Binder variants against leucyl/phenylalanyl-tRNA--protein transferase

The target is leucyl/phenylalanyl-tRNA--protein transferase from Spirochaetales.

Target sequence: MENDVIDPGRILPFRSPVDEHGGIVGISDDISMQRLYSAYMQGVFPWFDEDDGEPVVWYCPPVRFCMDSRDFHVPKSLRRFLKKTPFTYTMDNDFAAVIDGCRRMGRKGQDGTWIGDKMVRAYCRFHELGFAHSVEAWHDGKLAGGFYGVLIGSVFCGESMFTVESGSSKSAFALFADAFFASGGKLIDSQVYTDNIARYGAKEIIRDEFLFMERACLAVPLFADIRQEFSRVCGGVRP

Starting minibinder sequence: SMQEARVAYLKKVNLEKIEKIAESDTAYRLLKYLYEISKKQAELNKDNPIRYREFKAAKDIYEELIEKIEKIREERRQ

Folding the sequences together gives this model.
């Protein structure tokens, strides 16, 4: 309804990140599409435990973990894996299955224990609006792993990733990042340190520098269709 | 357009913060890189008015931010 509409000229404000409470910049009862869009325009993301009855909490931490197009590389061992990959890969094939996979595997000890019903509904809607995207790795028609994130301008913000079969999400991310940067992508943000992104050349930078960089990258669109590029990149690897 | 509204907002906020990052080599090199890519893409899309406007808008903002940084740096050396 009105929560499902985005006015791109209306950026809802958050508190200044210099207010010290672990990078908390807002609290709300809901995750409206306007607020979610406004958050990503300001380097803000939601992170809260819905199962504990917490309100929605919005973060902009003092140190960010990210990589720009000049940092990115694929490790040699992963390139060797891709030559013999048992997986096939898609983008945006089943966003709901991917975010649900992140939720389920998070309950089993992978990252993503914070994903509850509000998050699932909000990001599925954000996907329908064309902002959130999923990447799937398949083995014999079964979802072996994947990840999702938000793509606006030339920035991709990785949200969560899950792995059922070893190498599935890792190889999917490598192919996605290759296609993303080849399409004119400039910055991948993982918010905080993660091994999942560190292997590709990501680094920590202080918030003020990150926010300037991210907002600069948000101003330029991709110059190619990311889905078409992903299909092309995946065509160079086959099971 | 949605891209024009986004660009206008981002220009305003980045200009407000520019003093804090004027000495950042990382930010400066990123802006130079973004400028050159946007300039190239605007040229490649001269015959597509929508795409041309999008890349030119980005190019113009990066140029303005770069010029502002260079002016701040020059003033600080004096």

All structures and outcomes here are computed rather than measured, with each design scored at its predicted interface.

What does R6D do, given that binder Arg6 in helix 1 rests against target Met41 and Ile152 and hydrogen-bonds to the Leu218 backbone? By the score, it is far inferior to the starting design, which remains the incumbent, the best design so far. No reliable binding pose emerges. Aspartate is probably too short for those contacts, and its side chain cannot donate the hydrogen bond.

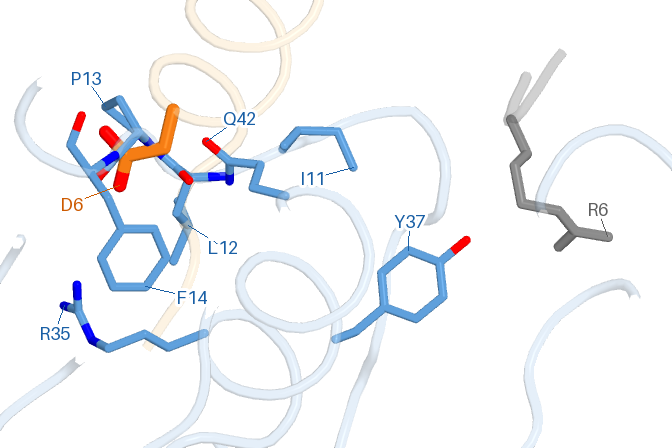
R6D is overlaid on the earlier pose, with the old side chain gray, the new one orange and target residues, including Ile11, Tyr37 and Gln42, blue. Here and below, any dashes link polar atoms that lie close in one sampled model; some don't hold up in repeat predictions, and the text doesn't count them.

How does V7Y fare where binder Val7, also in helix 1, touches target Ala219? It is inferior by the score, and its placement is uncertain. A tyrosine ring may be too bulky for this close approach between helices.

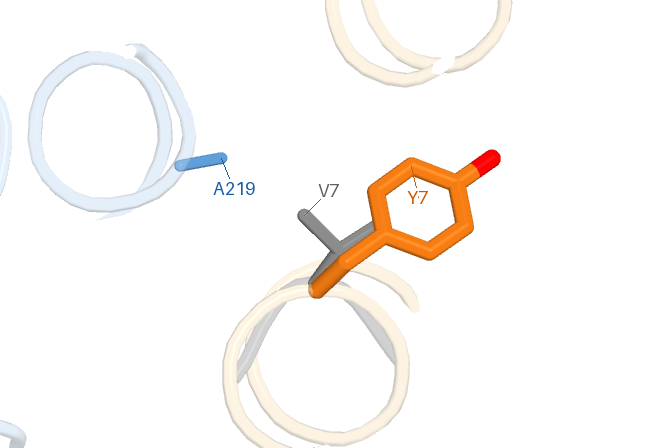
V7Y appears beside target Ala219.

Binder Phe55 in helix 4 lies against the target loop residues Val220, Pro221 and Phe223, so what follows from F55V? The variant is far inferior to the incumbent and cannot be placed reliably. Valine likely covers too little of this hydrophobic patch.

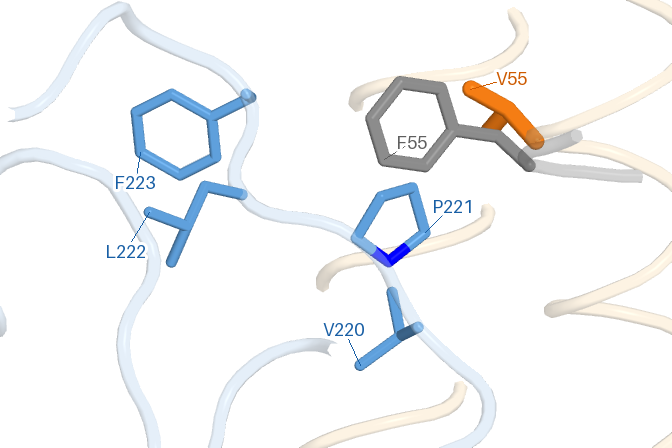
F55V is overlaid on the earlier pose near target Val220, Pro221 and Phe223.

What about F55I, facing the same three target residues? The score rates it inferior, again without a dependable pose. Isoleucine may recover some of the coverage that valine lacks, but neither branched side chain seems to replace the flat ring.

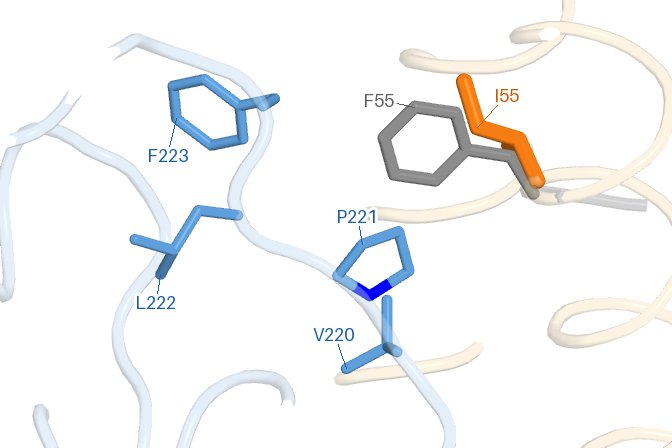
F55I is laid onto the earlier pose beside target Val220, Pro221 and Phe223.

What happens with S38W, where binder Ser38 in helix 3 only grazes target Val220? The result is far inferior, and the binding arrangement is unresolved. Light contact need not mean spare room, and tryptophan probably crowds the target loop or the binder's own helices.

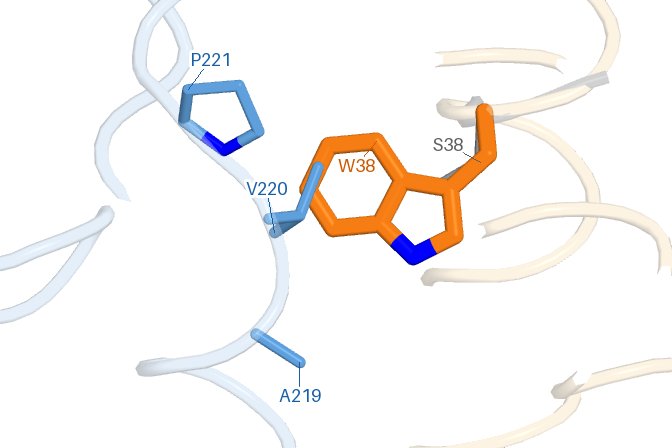
S38W is overlaid on the earlier pose near target Ala219, Val220 and Pro221.

How does V13Y/L34K compare, when the binder's loop residue Val13 meets target Arg215 and its helix 3 residue Leu34 meets target Lys186 and Ala216? The pair is far inferior by the score and yields no trustworthy contacts. The new lysine may be repelled by target Lys186, but this trial cannot separate the two edits.

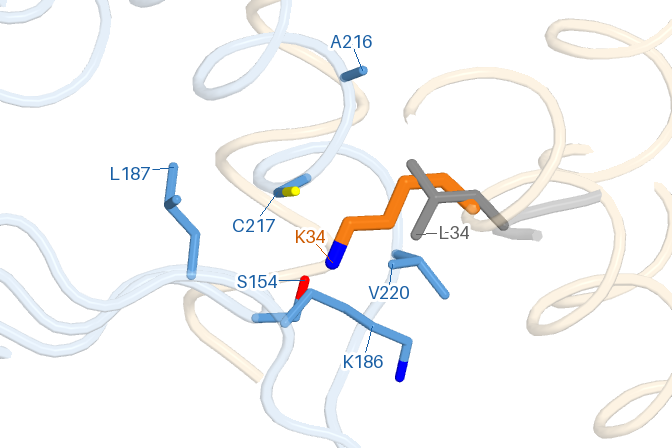
L34K is laid onto the earlier pose near target Lys186, Ala216 and Cys217.

What does V7F do at the contact between binder Val7 and target Ala219? It proves far inferior, with no settled pose. Both aromatic replacements lose ground, which suggests limited space, though the contacts do not explain why phenylalanine costs more than tyrosine.

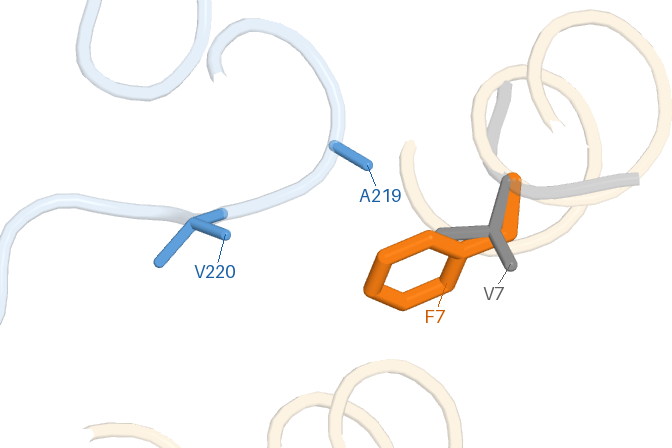
V7F appears with target Ala219 and Val220.

Binder Asn14 sits in a loop against target Phe212 and Arg215, so how does N14S score? It is about level with the incumbent and is not kept. Serine only brushes those two residues, suggesting that the asparagine's packing contributes little.

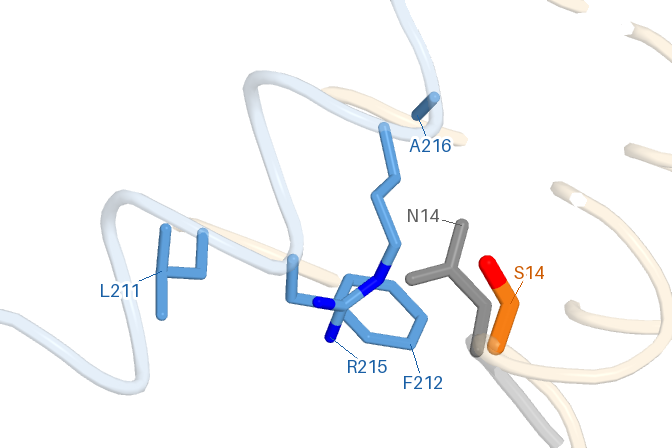
N14S is shown near target Phe212 and Arg215.

What comes of Y9R, where binder Tyr9 in helix 1 leans on target Ile11 and Met41? By the score it is far inferior, and the binder's position becomes uncertain. These nonpolar neighbors likely suit a ring better than a charge, and nearby target Arg215 may add repulsion.

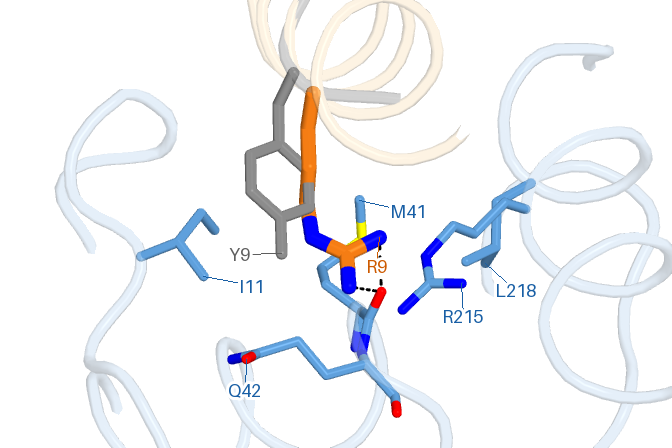
Y9R is shown among target Ile11, Met41 and Arg215.

How does Q41F/R51H fare, given that binder Gln41 in helix 3 touches target Phe223 and binder Arg51 in helix 4 hydrogen-bonds to the target Leu222 backbone? The variant is inferior and has no reliable pose. Histidine may fall short of that backbone, although the added phenylalanine could equally be responsible.

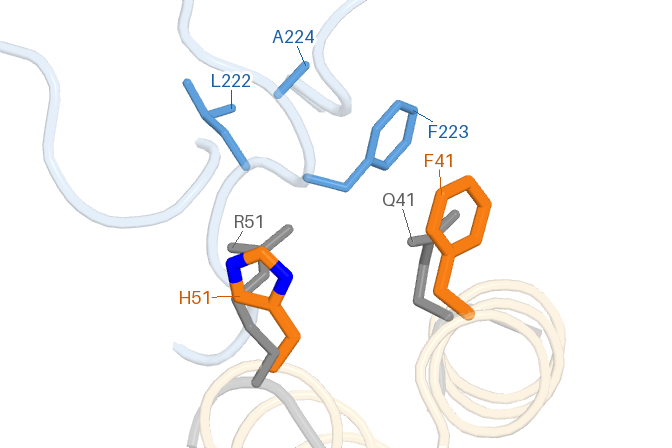
Q41F/R51H is overlaid on the earlier pose beside target Leu222 and Phe223.

What does L10R/Q41N do, when binder Leu10 in helix 1 nestles among target Met41, Arg215, Leu218 and Ala219, and binder Gln41 meets target Phe223? It scores as inferior, leaving the new contacts unknown. Burying a positive charge beside target Arg215 is a plausible cost, but the shorter amide may also matter.

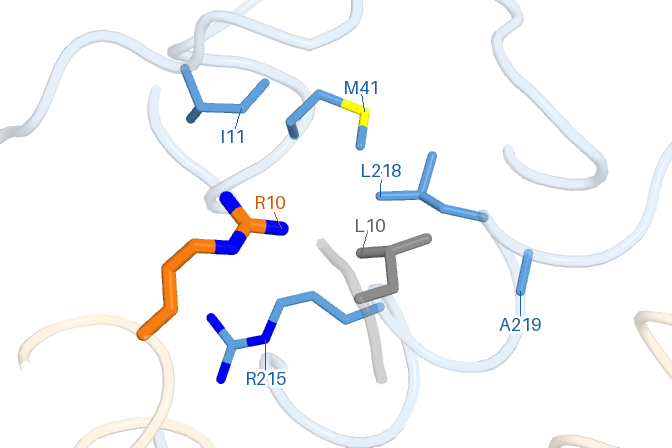
L10R is laid onto the earlier pose among target Met41, Arg215, Leu218 and Ala219.

What happens with I37M, where binder Ile37 in helix 3 lies against target Lys186? The variant is far superior by the score and becomes the incumbent. Binder Met37 now contacts target Val220 and Phe223, and elsewhere binder Met2 picks up target Ile6. The longer, flexible methionine probably helps by reaching the hydrophobic patch that binder Phe55 already uses.

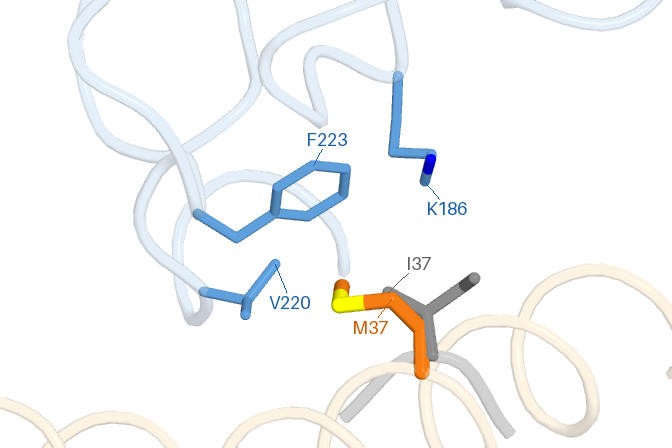
I37M appears with target Lys186, Val220 and Phe223.

With I37M carried forward, binder Arg6 still contacts target Met41, Ile152 and the Leu218 backbone, while binder Leu10 meets target Arg215, Leu218 and Ala219. How does R6Y/L10G compare? It is far inferior to the incumbent, and no convincing complex is predicted. Tyrosine may miss arginine's hydrogen bond, while glycine removes packing and tends to loosen a helix, so either edit could be at fault.

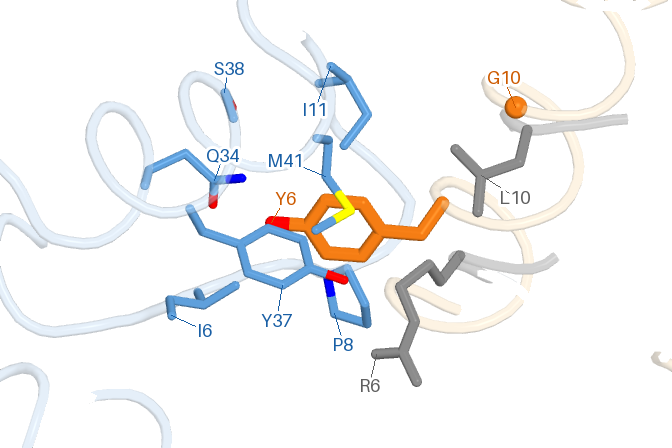
R6Y/L10G is overlaid on the earlier pose near target Ile11, Tyr37 and Met41.

What follows from Y33E, where binder Tyr33 in helix 3 rests on target Lys186? The score rates it superior, so the edit joins I37M in the incumbent. Binder Glu33 forms a salt bridge with a different partner, target Arg70. This positively charged stretch of the target seems to suit a carboxylate better than a ring.

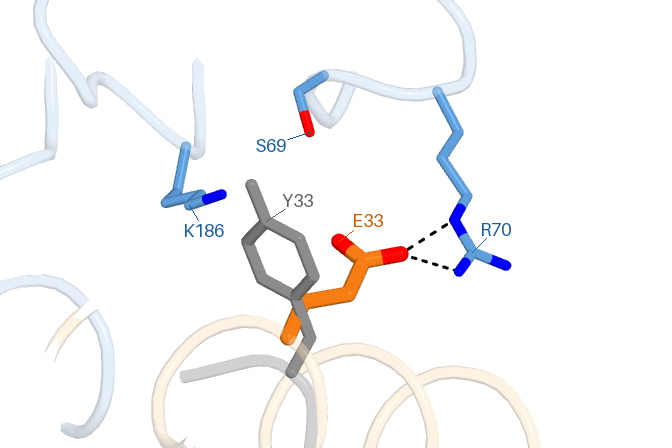
Y33E is shown with target Ser69, Arg70 and Lys186.

Binder Leu31 in helix 3 touches target Phe212, so what does L31I change? The score is essentially unchanged, and the incumbent stays. Isoleucine keeps that contact, though elsewhere the salt bridge between binder Lys20 and target Asp208 is lost. Either aliphatic side chain appears adequate against the ring.

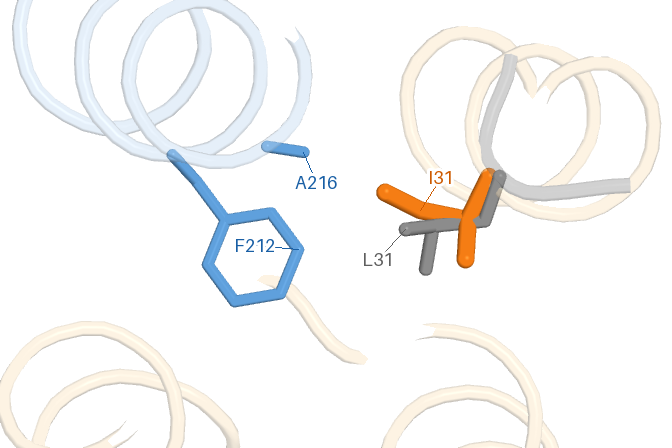
L31I appears beside target Phe212 and Ala216.

How does K17E/R29D fare, when binder Lys17 in helix 2 skims target Phe212 and Arg215, and binder Arg29 in helix 3 presses against the like-charged target Arg70? The pair is superior by the score, and both edits are kept. Binder Glu17 forms a salt bridge with target Arg215, while binder Asp29 makes only slight contact with target Arg70. Elsewhere, binder Tyr9 gains packing and a backbone hydrogen bond with target Met41, and target Leu218 trades packing with binder Leu10 for binder Arg6. Binder Asn14 loses its packing and hydrogen bond with target Phe212. Added attraction and relieved repulsion may both contribute, but neither edit is tested alone.

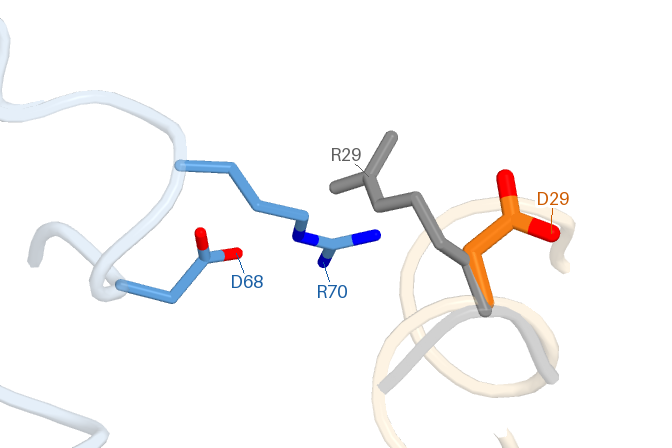
R29D is shown near target Asp68 and Arg70.

The best design overall carries K17E/R29D/Y33E/I37M. It is far superior to the start by the score, and its interface is predicted with confidence.

Final sequence: SMQEARVAYLKKVNLEEIEKIAESDTAYDLLKELYEMSKKQAELNKDNPIRYREFKAAKDIYEELIEKIEKIREERRQ

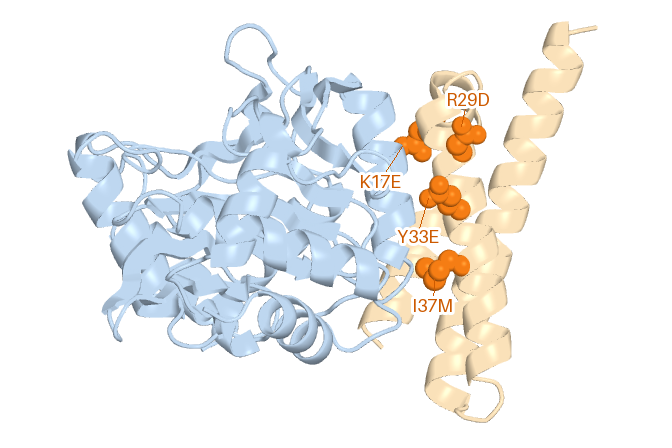
The whole final complex shows the target in pale blue and the binder in pale orange, with side chains that differ from the start as orange spheres.

The predictions favor a binder that covers the target's hydrophobic loop at Val220, Pro221 and Phe223, using an aromatic ring at binder position 55 and a long, flexible nonpolar side chain at 37. In binder helix 1, they favor Arg6 reaching the target Leu218 backbone, a compact Val7 against target Ala219, and Tyr9 over target Ile11 and Met41. Binder Leu10 and Leu34 also seem worth keeping nonpolar, though that evidence comes only from paired edits.

Around this core, the predictions favor acidic side chains facing the target's arginines: binder Glu33 at target Arg70 and, as a pair, binder Glu17 and Asp29 near target Arg215 and Arg70. Binder positions 14 and 31 tolerate the conservative edits tried. The changes to avoid, by the same predictions, are large rings at binder positions 7 and 38, smaller branched residues at 55, aspartate at 6, and new positive charges at the nonpolar contacts.